# Nanobody mutants against a HicB-like antitoxin domain

The target is the HicB-like antitoxin of toxin-antitoxin system domain-containing protein, from Bacteria.

Target sequence: MEYTYTVIYEPAEDDGYLVHVPALNGATTHGTTKAEARAMAKDMIQGYIESLLKGGQLPPEESKGAYRGERVTVKIRVSVTV

Starting nanobody, numbered straight along the chain: QVQLVESGGGLVQPGGSLRLSCAASGFTFSSSYMAWFRQAPGKEREGVSWLDPSGNLKTYVDSVKDRFTISRHNANNTVYLQMNMLKPEDTAIYYCAATRRRYIIPLENNYEYWGQGTQVTVSS

Structure prediction before any mutation:
């Protein structure tokens, strides 16, 4: 099962990039480079979806509105024991 | 063995303050993401606040913003929750939680390690 979400990267005040995923409420991480931030974004999206499925919830749909970030796709196993 | 031990709970009047502590052992605390959750009687456990390893990335559920402050002291392996302007609605068992994943996800299934909880009661 593939899921695609918009990821927003913002320069951090100290160093690196803050990573947000608007469709995944409260999901936040950080990377010291853009490449690391992108890798952390994919890992975070996967972890968020896995946590939702484990709790018996469906992943939210990405909004079809205006995009202001990078679209990131992750592949998730759909068989989850709750 | 991993342990998280909460302390600082108690009975307080509305408008009062409490400071919760969570002492951690058995894992690399300084690289871990920390969280506080709470469970009120008859309700599902809900997230309260989250903190990255540096102590600089802090997030809160809307109902506690501007009243609660999360912090950590890595040299002492301790995370704190300063609770001000307490309301009866804040009455709950408060749990410290930790994950080695390198991100904040406000879902309890993200957290690998949990304390036993400390009771906070706000009553007139």

Every structure and every verdict on binding below was computed; none was measured in an experiment.

## 1. Leu57Pro

Leu57Pro probably impaired binding, by a plain margin in the predictions, so the starting design stayed the current lead. Leu57 sits in CDR2, where its greasy side chain packed against target Thr28. The model could not place Pro57 with confidence. Proline is smaller and stiffens the backbone, which may have cost the loop this contact.

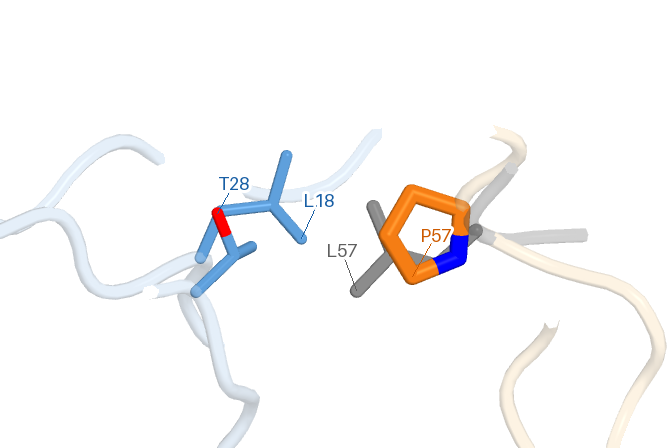
Leu57Pro laid onto the earlier design's pose, with the old side chain in gray, the new one in orange and target Leu18 and Thr28 in blue. Throughout, dashed lines are the polar contacts of just the one model drawn; the text counts only contacts that most of the models share.

## 2. Tyr103Arg

Entry for Tyr103Arg: relative to the current lead, predicted binding improved plainly, and the mutant became the new lead. Tyr103, in CDR3, had packed on target Thr29, Asp43 and Met44. Arg103 kept the Met44 contact and added a salt bridge to Asp43, plus a side-chain hydrogen bond to that residue's backbone. A positive charge facing an acidic residue is the likely gain. Elsewhere, Leu57 also reached target Leu18, Arg101 now paired with Asp43, and Asn109 gained a hydrogen bond with Ser51.

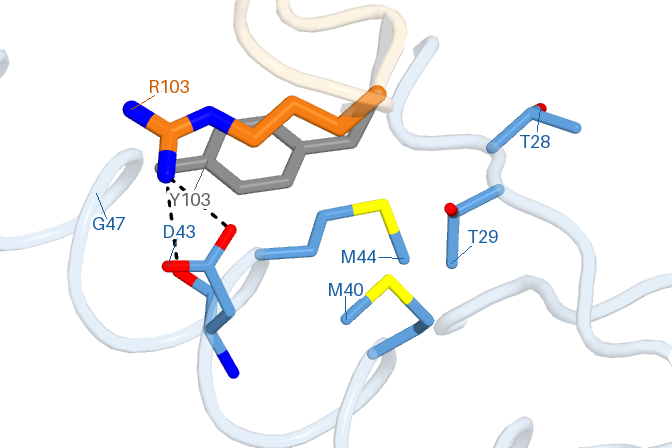
Tyr103Arg beside target Asp43 and Met44, with Thr28, Thr29, Met40 and Gly47 also drawn.

## 3. Leu107Pro

With Leu107Pro, this binder was predicted to grip the target far worse, and the swap was dropped. Leu107, in CDR3, lay against target Tyr48, Ser51 and Leu52 on a helix. Pro107 had no reliable modelled position. Proline offers less greasy surface and a stiffer backbone, either of which could have undone this patch.

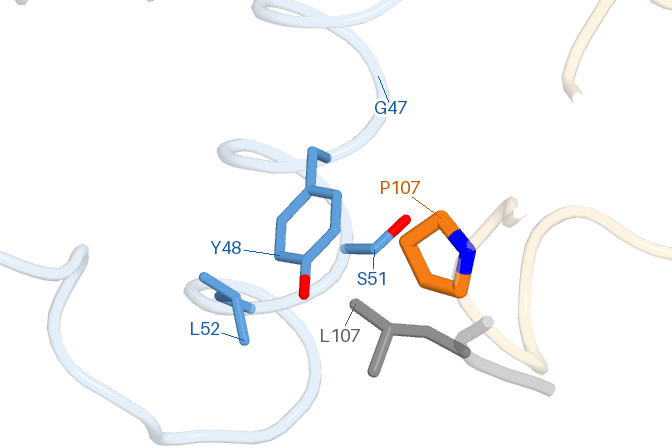
Leu107Pro laid onto the earlier design's pose, near target Gly47, Tyr48, Ser51 and Leu52.

## 4. Arg101Asn

With Arg101Asn, the predicted hold of the binder on the target loosened plainly, and the current lead was kept. Arg101, in CDR3, had formed a salt bridge with target Asp43; the shorter, uncharged Asn101 made no lasting contact. Losing that charge pairing probably hurt. Neighbors changed too: Ile105 left Met44, Leu107 left Ser51, and Asn109 lost its hydrogen bond with the Ser51 side chain, while Pro106 picked up Ala27.

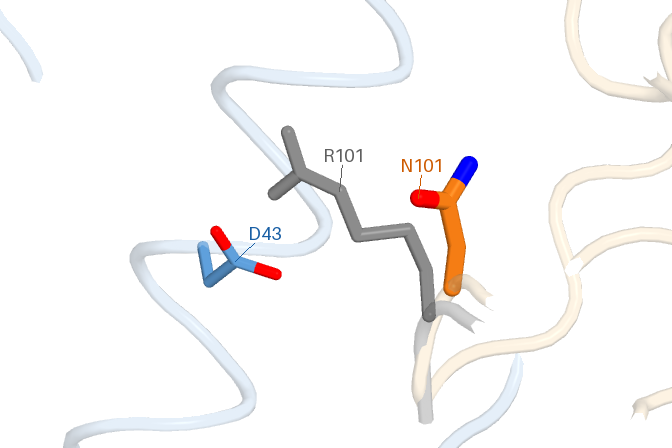
Arg101Asn and target Asp43.

## 5. Pro106Thr

Here's what Pro106Thr did to this binder: it lowered the predicted affinity, plainly, and was not carried forward. Pro106, in CDR3, had packed on target Gly26 and Tyr48. Thr106 instead packed on Thr28 and made a side-chain hydrogen bond to its backbone, but the whole pose shifted. Ile104 gained Ala27, Met44 and Tyr48; in exchange, Leu57 lost Thr28, Arg101 lost its salt bridge with Asp43, and Arg103 lost Met44. The new contacts apparently did not repay the old ones.

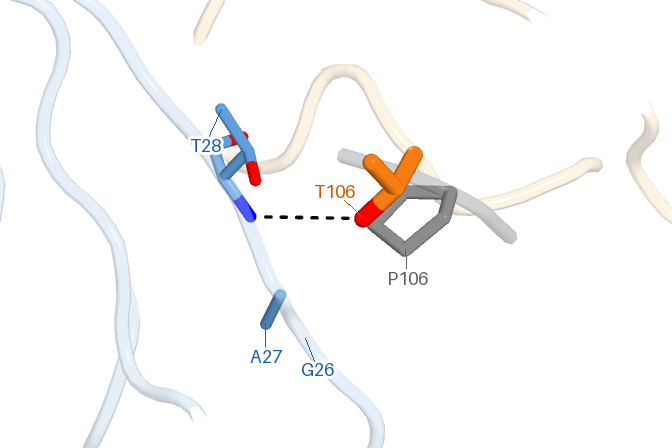
Pro106Thr, with the old binder laid onto the new pose, near target Gly26, Ala27 and Thr28.

## 6. Leu57Pro/Asn110Phe

Leu57Pro/Asn110Phe probably impaired binding, and the predicted drop was large; the current lead stood. Leu57 had packed on target Leu18 and Thr28, while Asn110, in CDR3, held a hydrogen bond with Ser51. Neither replacement was placed with confidence. Phenylalanine cannot make a side-chain hydrogen bond like asparagine's, but with two swaps made together, the damage cannot be divided between them.

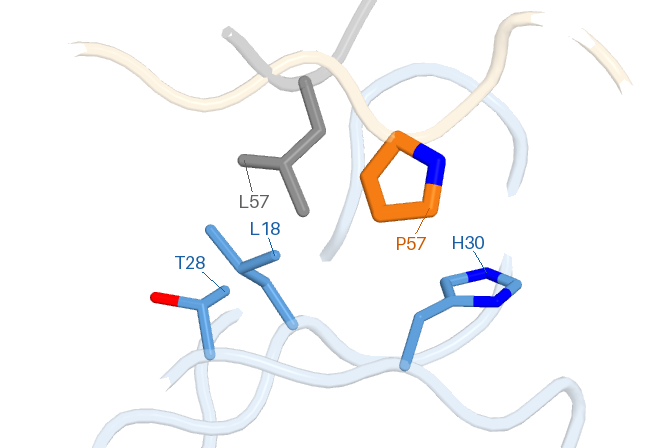
The Leu57Pro part of the double mutant, near target Leu18, Thr28 and His30.

## 7. Pro106Phe

Entry for Pro106Phe: relative to the current lead, predicted binding deteriorated sharply, so the lead kept its proline. That proline touched target Gly26 and Tyr48. The model gave no dependable placement for Phe106. Its large aromatic ring may simply be too big for the space that the compact proline filled.

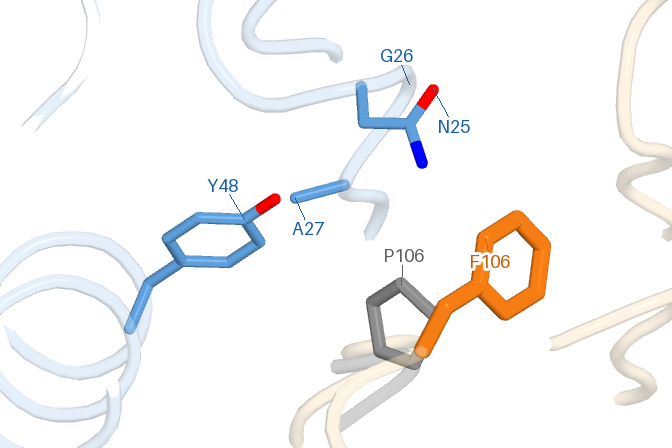
Pro106Phe near target Asn25, Gly26, Ala27 and Tyr48.

## 8. Asn110Tyr

With Asn110Tyr, this binder was predicted to grip the target much worse, and the swap was rejected. Asn110 had a hydrogen bond with target Ser51; Tyr110 could not be positioned reliably. Tyrosine can still form hydrogen bonds, so lost polarity alone is an unlikely cause. Its bulk is the likelier problem.

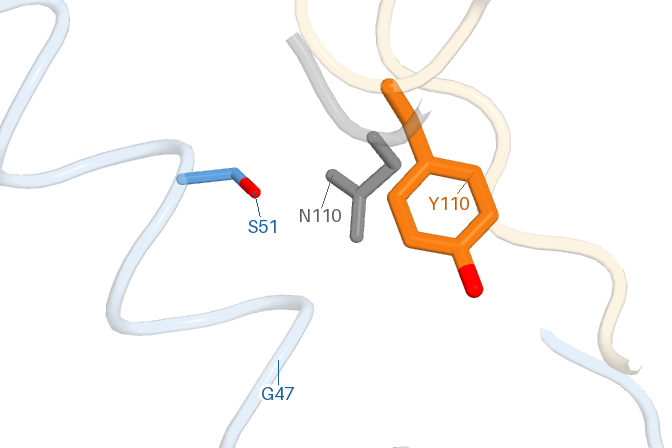
Asn110Tyr near target Gly47 and Ser51.

## 9. Leu57Thr/Arg102Trp

With Leu57Thr/Arg102Trp, the predicted hold of the binder on the target loosened greatly, leaving the current lead in place. Leu57 had packed on target Leu18 and Thr28. Arg102, in CDR3, had a salt bridge with Glu36, packing on Met40 and a backbone hydrogen bond to Thr29. Neither new side chain was modelled with confidence. Tryptophan has no charge to offer Glu36, a plausible part of the loss, though the mutant does not separate the two swaps.

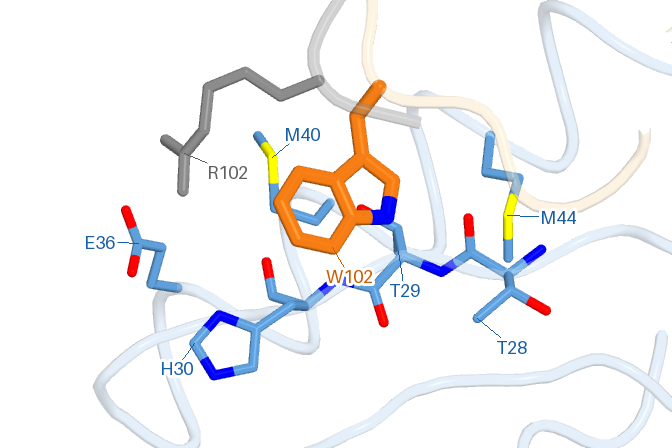
The Arg102Trp part of the double mutant, laid onto the earlier design's pose, near target Thr28, Thr29, His30, Glu36, Met40 and Met44.

## 10. Ile104Pro

Here's what Ile104Pro did to this binder: it lowered the predicted affinity by a wide margin, and the lead was unchanged. Ile104, in CDR3, packed on target Thr28 and joined it through a backbone-to-backbone hydrogen bond. Pro104 had no trustworthy pose. Proline restricts the backbone, so it probably disturbed that pairing.

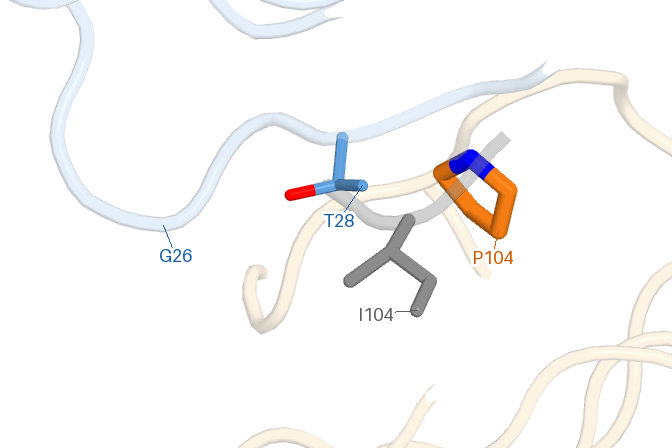
Ile104Pro laid onto the earlier design's pose, near target Gly26 and Thr28.

## 11. Pro106Gly

Pro106Gly probably impaired binding, again with a large predicted loss, and Pro106 was retained. The proline had packed on target Gly26 and Tyr48, whereas Gly106 was not placed with confidence. Glycine has no side chain to fill that space and makes the loop more flexible, which may explain the loss.

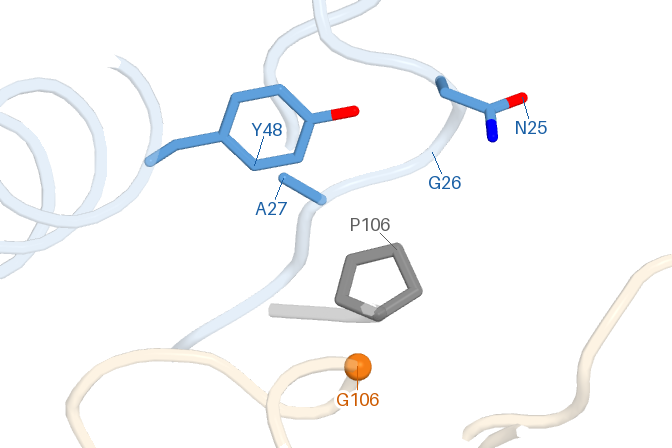
Pro106Gly near target Asn25, Gly26, Ala27 and Tyr48.

## 12. Asn109Arg/Glu112Asp

Entry for Asn109Arg/Glu112Asp: relative to the current lead, predicted binding improved plainly, and both swaps were carried forward. Asn109, in CDR3, had packed on target Ser51 and made hydrogen bonds to its side chain and backbone. Arg109 gave up those bonds but packed across Ser51, Lys54 and Gly55. Position 112, also in CDR3, made no lasting contact before or after, and Asn110 lost its hydrogen bond with Ser51. Arginine's longer reach may have helped, although the pair was never split. Charge attraction is not the reason, since Lys54 is positive too.

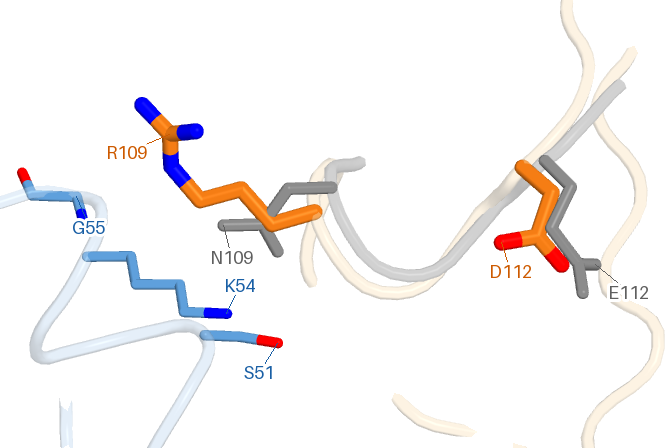
Asn109Arg and Glu112Asp, with target Ser51, Lys54 and Gly55.

## 13. Pro53Gly

With Pro53Gly, this binder was predicted to grip the target better, by a plain margin, and the mutant became the current lead. Position 53, in CDR2, touched nothing on the target with either residue. Elsewhere, Leu57 added packing on Thr29, and Arg103 added packing on Asp43. Glycine's flexibility may have let the loop settle differently, but the contacts do not settle the matter.

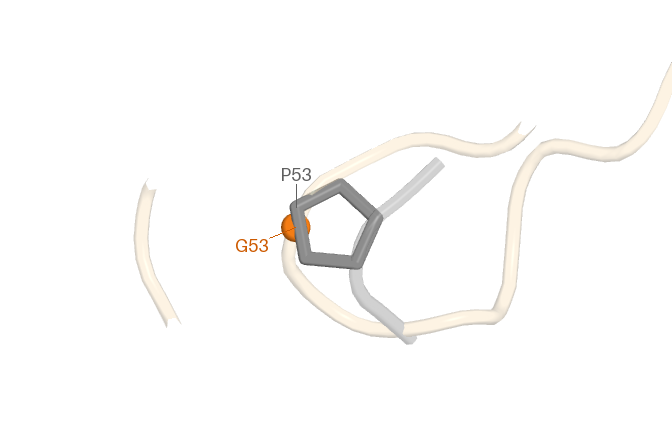
Pro53Gly, with no target residue close enough to be drawn.

## 14. Leu57Arg

With Leu57Arg, the predicted hold of the binder on the target was about unchanged, so the current lead kept Leu57. The leucine had packed on target Leu18, Thr28 and Thr29. Arg57 kept Leu18, gave up both threonines, and gained a salt bridge with Asp14 plus packing and a hydrogen bond with His30. The new polar contacts seem to have roughly offset the lost packing.

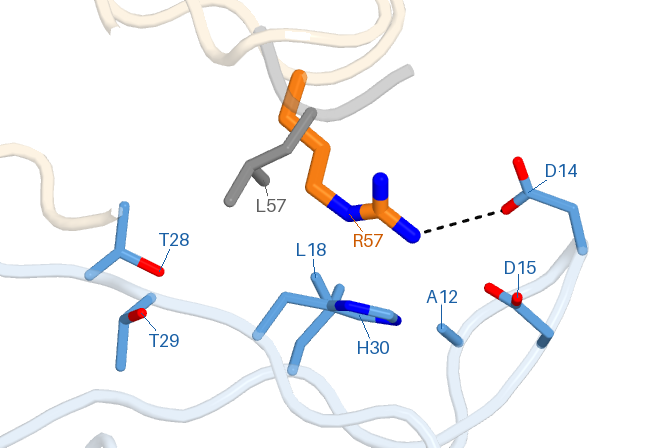
Leu57Arg near target Asp14, Leu18 and His30, with Ala12, Asp15, Thr28 and Thr29 also drawn.

## 15. Asn56His/Leu107Val

Here's what Asn56His/Leu107Val did to this binder: it lowered the predicted affinity, plainly, and neither swap was kept. Asn56, in CDR2, had no lasting contact; His56 made a hydrogen bond with target Asp14. Val107 held on to Tyr48 and Ser51 but lost Leu52, and Arg103 lost its packing on Asp43. The shorter valine may have cost more than the histidine returned, though the two were tested only together.

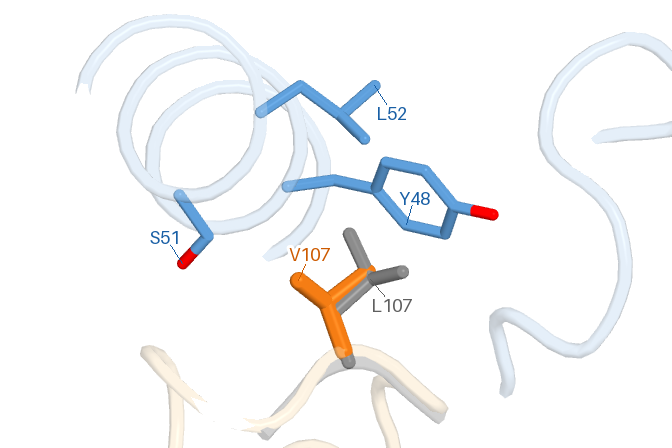
The Leu107Val part of the double mutant, near target Tyr48, Ser51 and Leu52.

## 16. Asn56Arg

Asn56Arg probably made no real difference to binding, and the current lead was left as it was. Asn56 had been idle, while Arg56 packed on target Asp14 and formed a salt bridge with it. Opposite charges suit each other, yet the prediction showed no clear benefit, and the contacts do not say why.

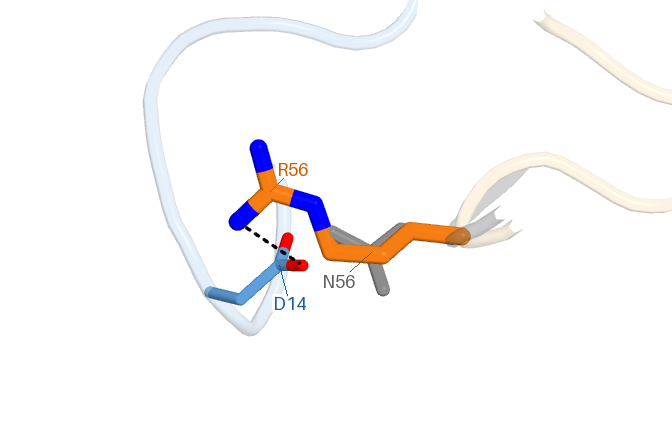
Asn56Arg and target Asp14.

## 17. Leu57Ile/Arg103Glu

Entry for Leu57Ile/Arg103Glu: relative to the current lead, predicted binding deteriorated severely, and neither swap was adopted. Leu57 had packed on target Leu18, Thr28 and Thr29. Arg103 had packed on Asp43 and Met44, with a salt bridge and a side-chain-to-backbone hydrogen bond to Asp43. Neither replacement had a confident position. Glutamate would set negative against negative at Asp43, a likely contributor, but Leu57Ile was not isolated.

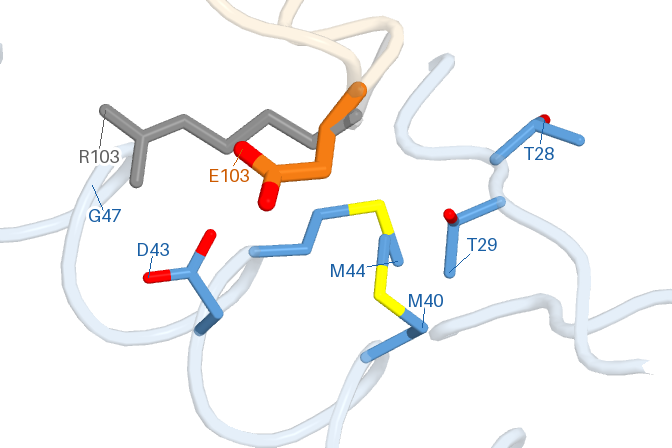
The Arg103Glu part of the double mutant, near target Thr28, Thr29, Met40, Asp43, Met44 and Gly47.

## The final design

The best design was the mutant from entry 13, carrying Tyr103Arg, Asn109Arg/Glu112Asp and Pro53Gly. Its binding was predicted to be far better than the starting nanobody's.

Final design: QVQLVESGGGLVQPGGSLRLSCAASGFTFSSSYMAWFRQAPGKEREGVSWLDGSGNLKTYVDSVKDRFTISRHNANNTVYLQMNMLKPEDTAIYYCAATRRRRIIPLERNYDYWGQGTQVTVSS

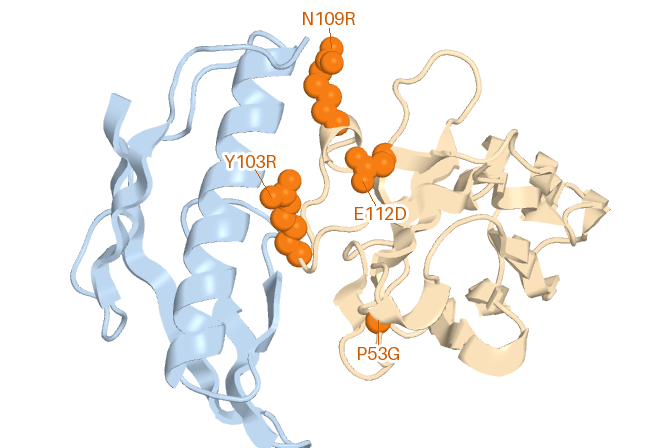
The whole final complex, with the target in pale blue, the binder in pale orange and the side chains that differ from the start as orange spheres.

## What this target wants from a binder

The predictions favor a CDR3 that combines positive charge with compact, greasy packing. Arginines at binder positions 101 and 103 suit target Asp43: removing the first charge hurt, and adding the second helped. Arg102 pairs with Glu36 and is probably worth keeping, though it was only changed alongside Leu57.

Ile104 and Leu107 call for greasy side chains without proline's constraints. At 107, leucine's full length looks preferable to valine, with the doubt that the valine came with another swap. Position 106 favors proline itself: threonine, phenylalanine and glycine all fared worse. Position 110 is best spared large aromatics; asparagine served there even after its hydrogen bond was gone.

A long arginine at 109 appears useful along Ser51, Lys54 and Gly55, although Glu112Asp arrived with it. In CDR2, position 57 accepts leucine or arginine about equally but not proline, and glycine at 53 helps without touching the target. Reaching for Asp14 from position 56 brought no clear predicted gain, a reminder that an extra contact is not always a better binder.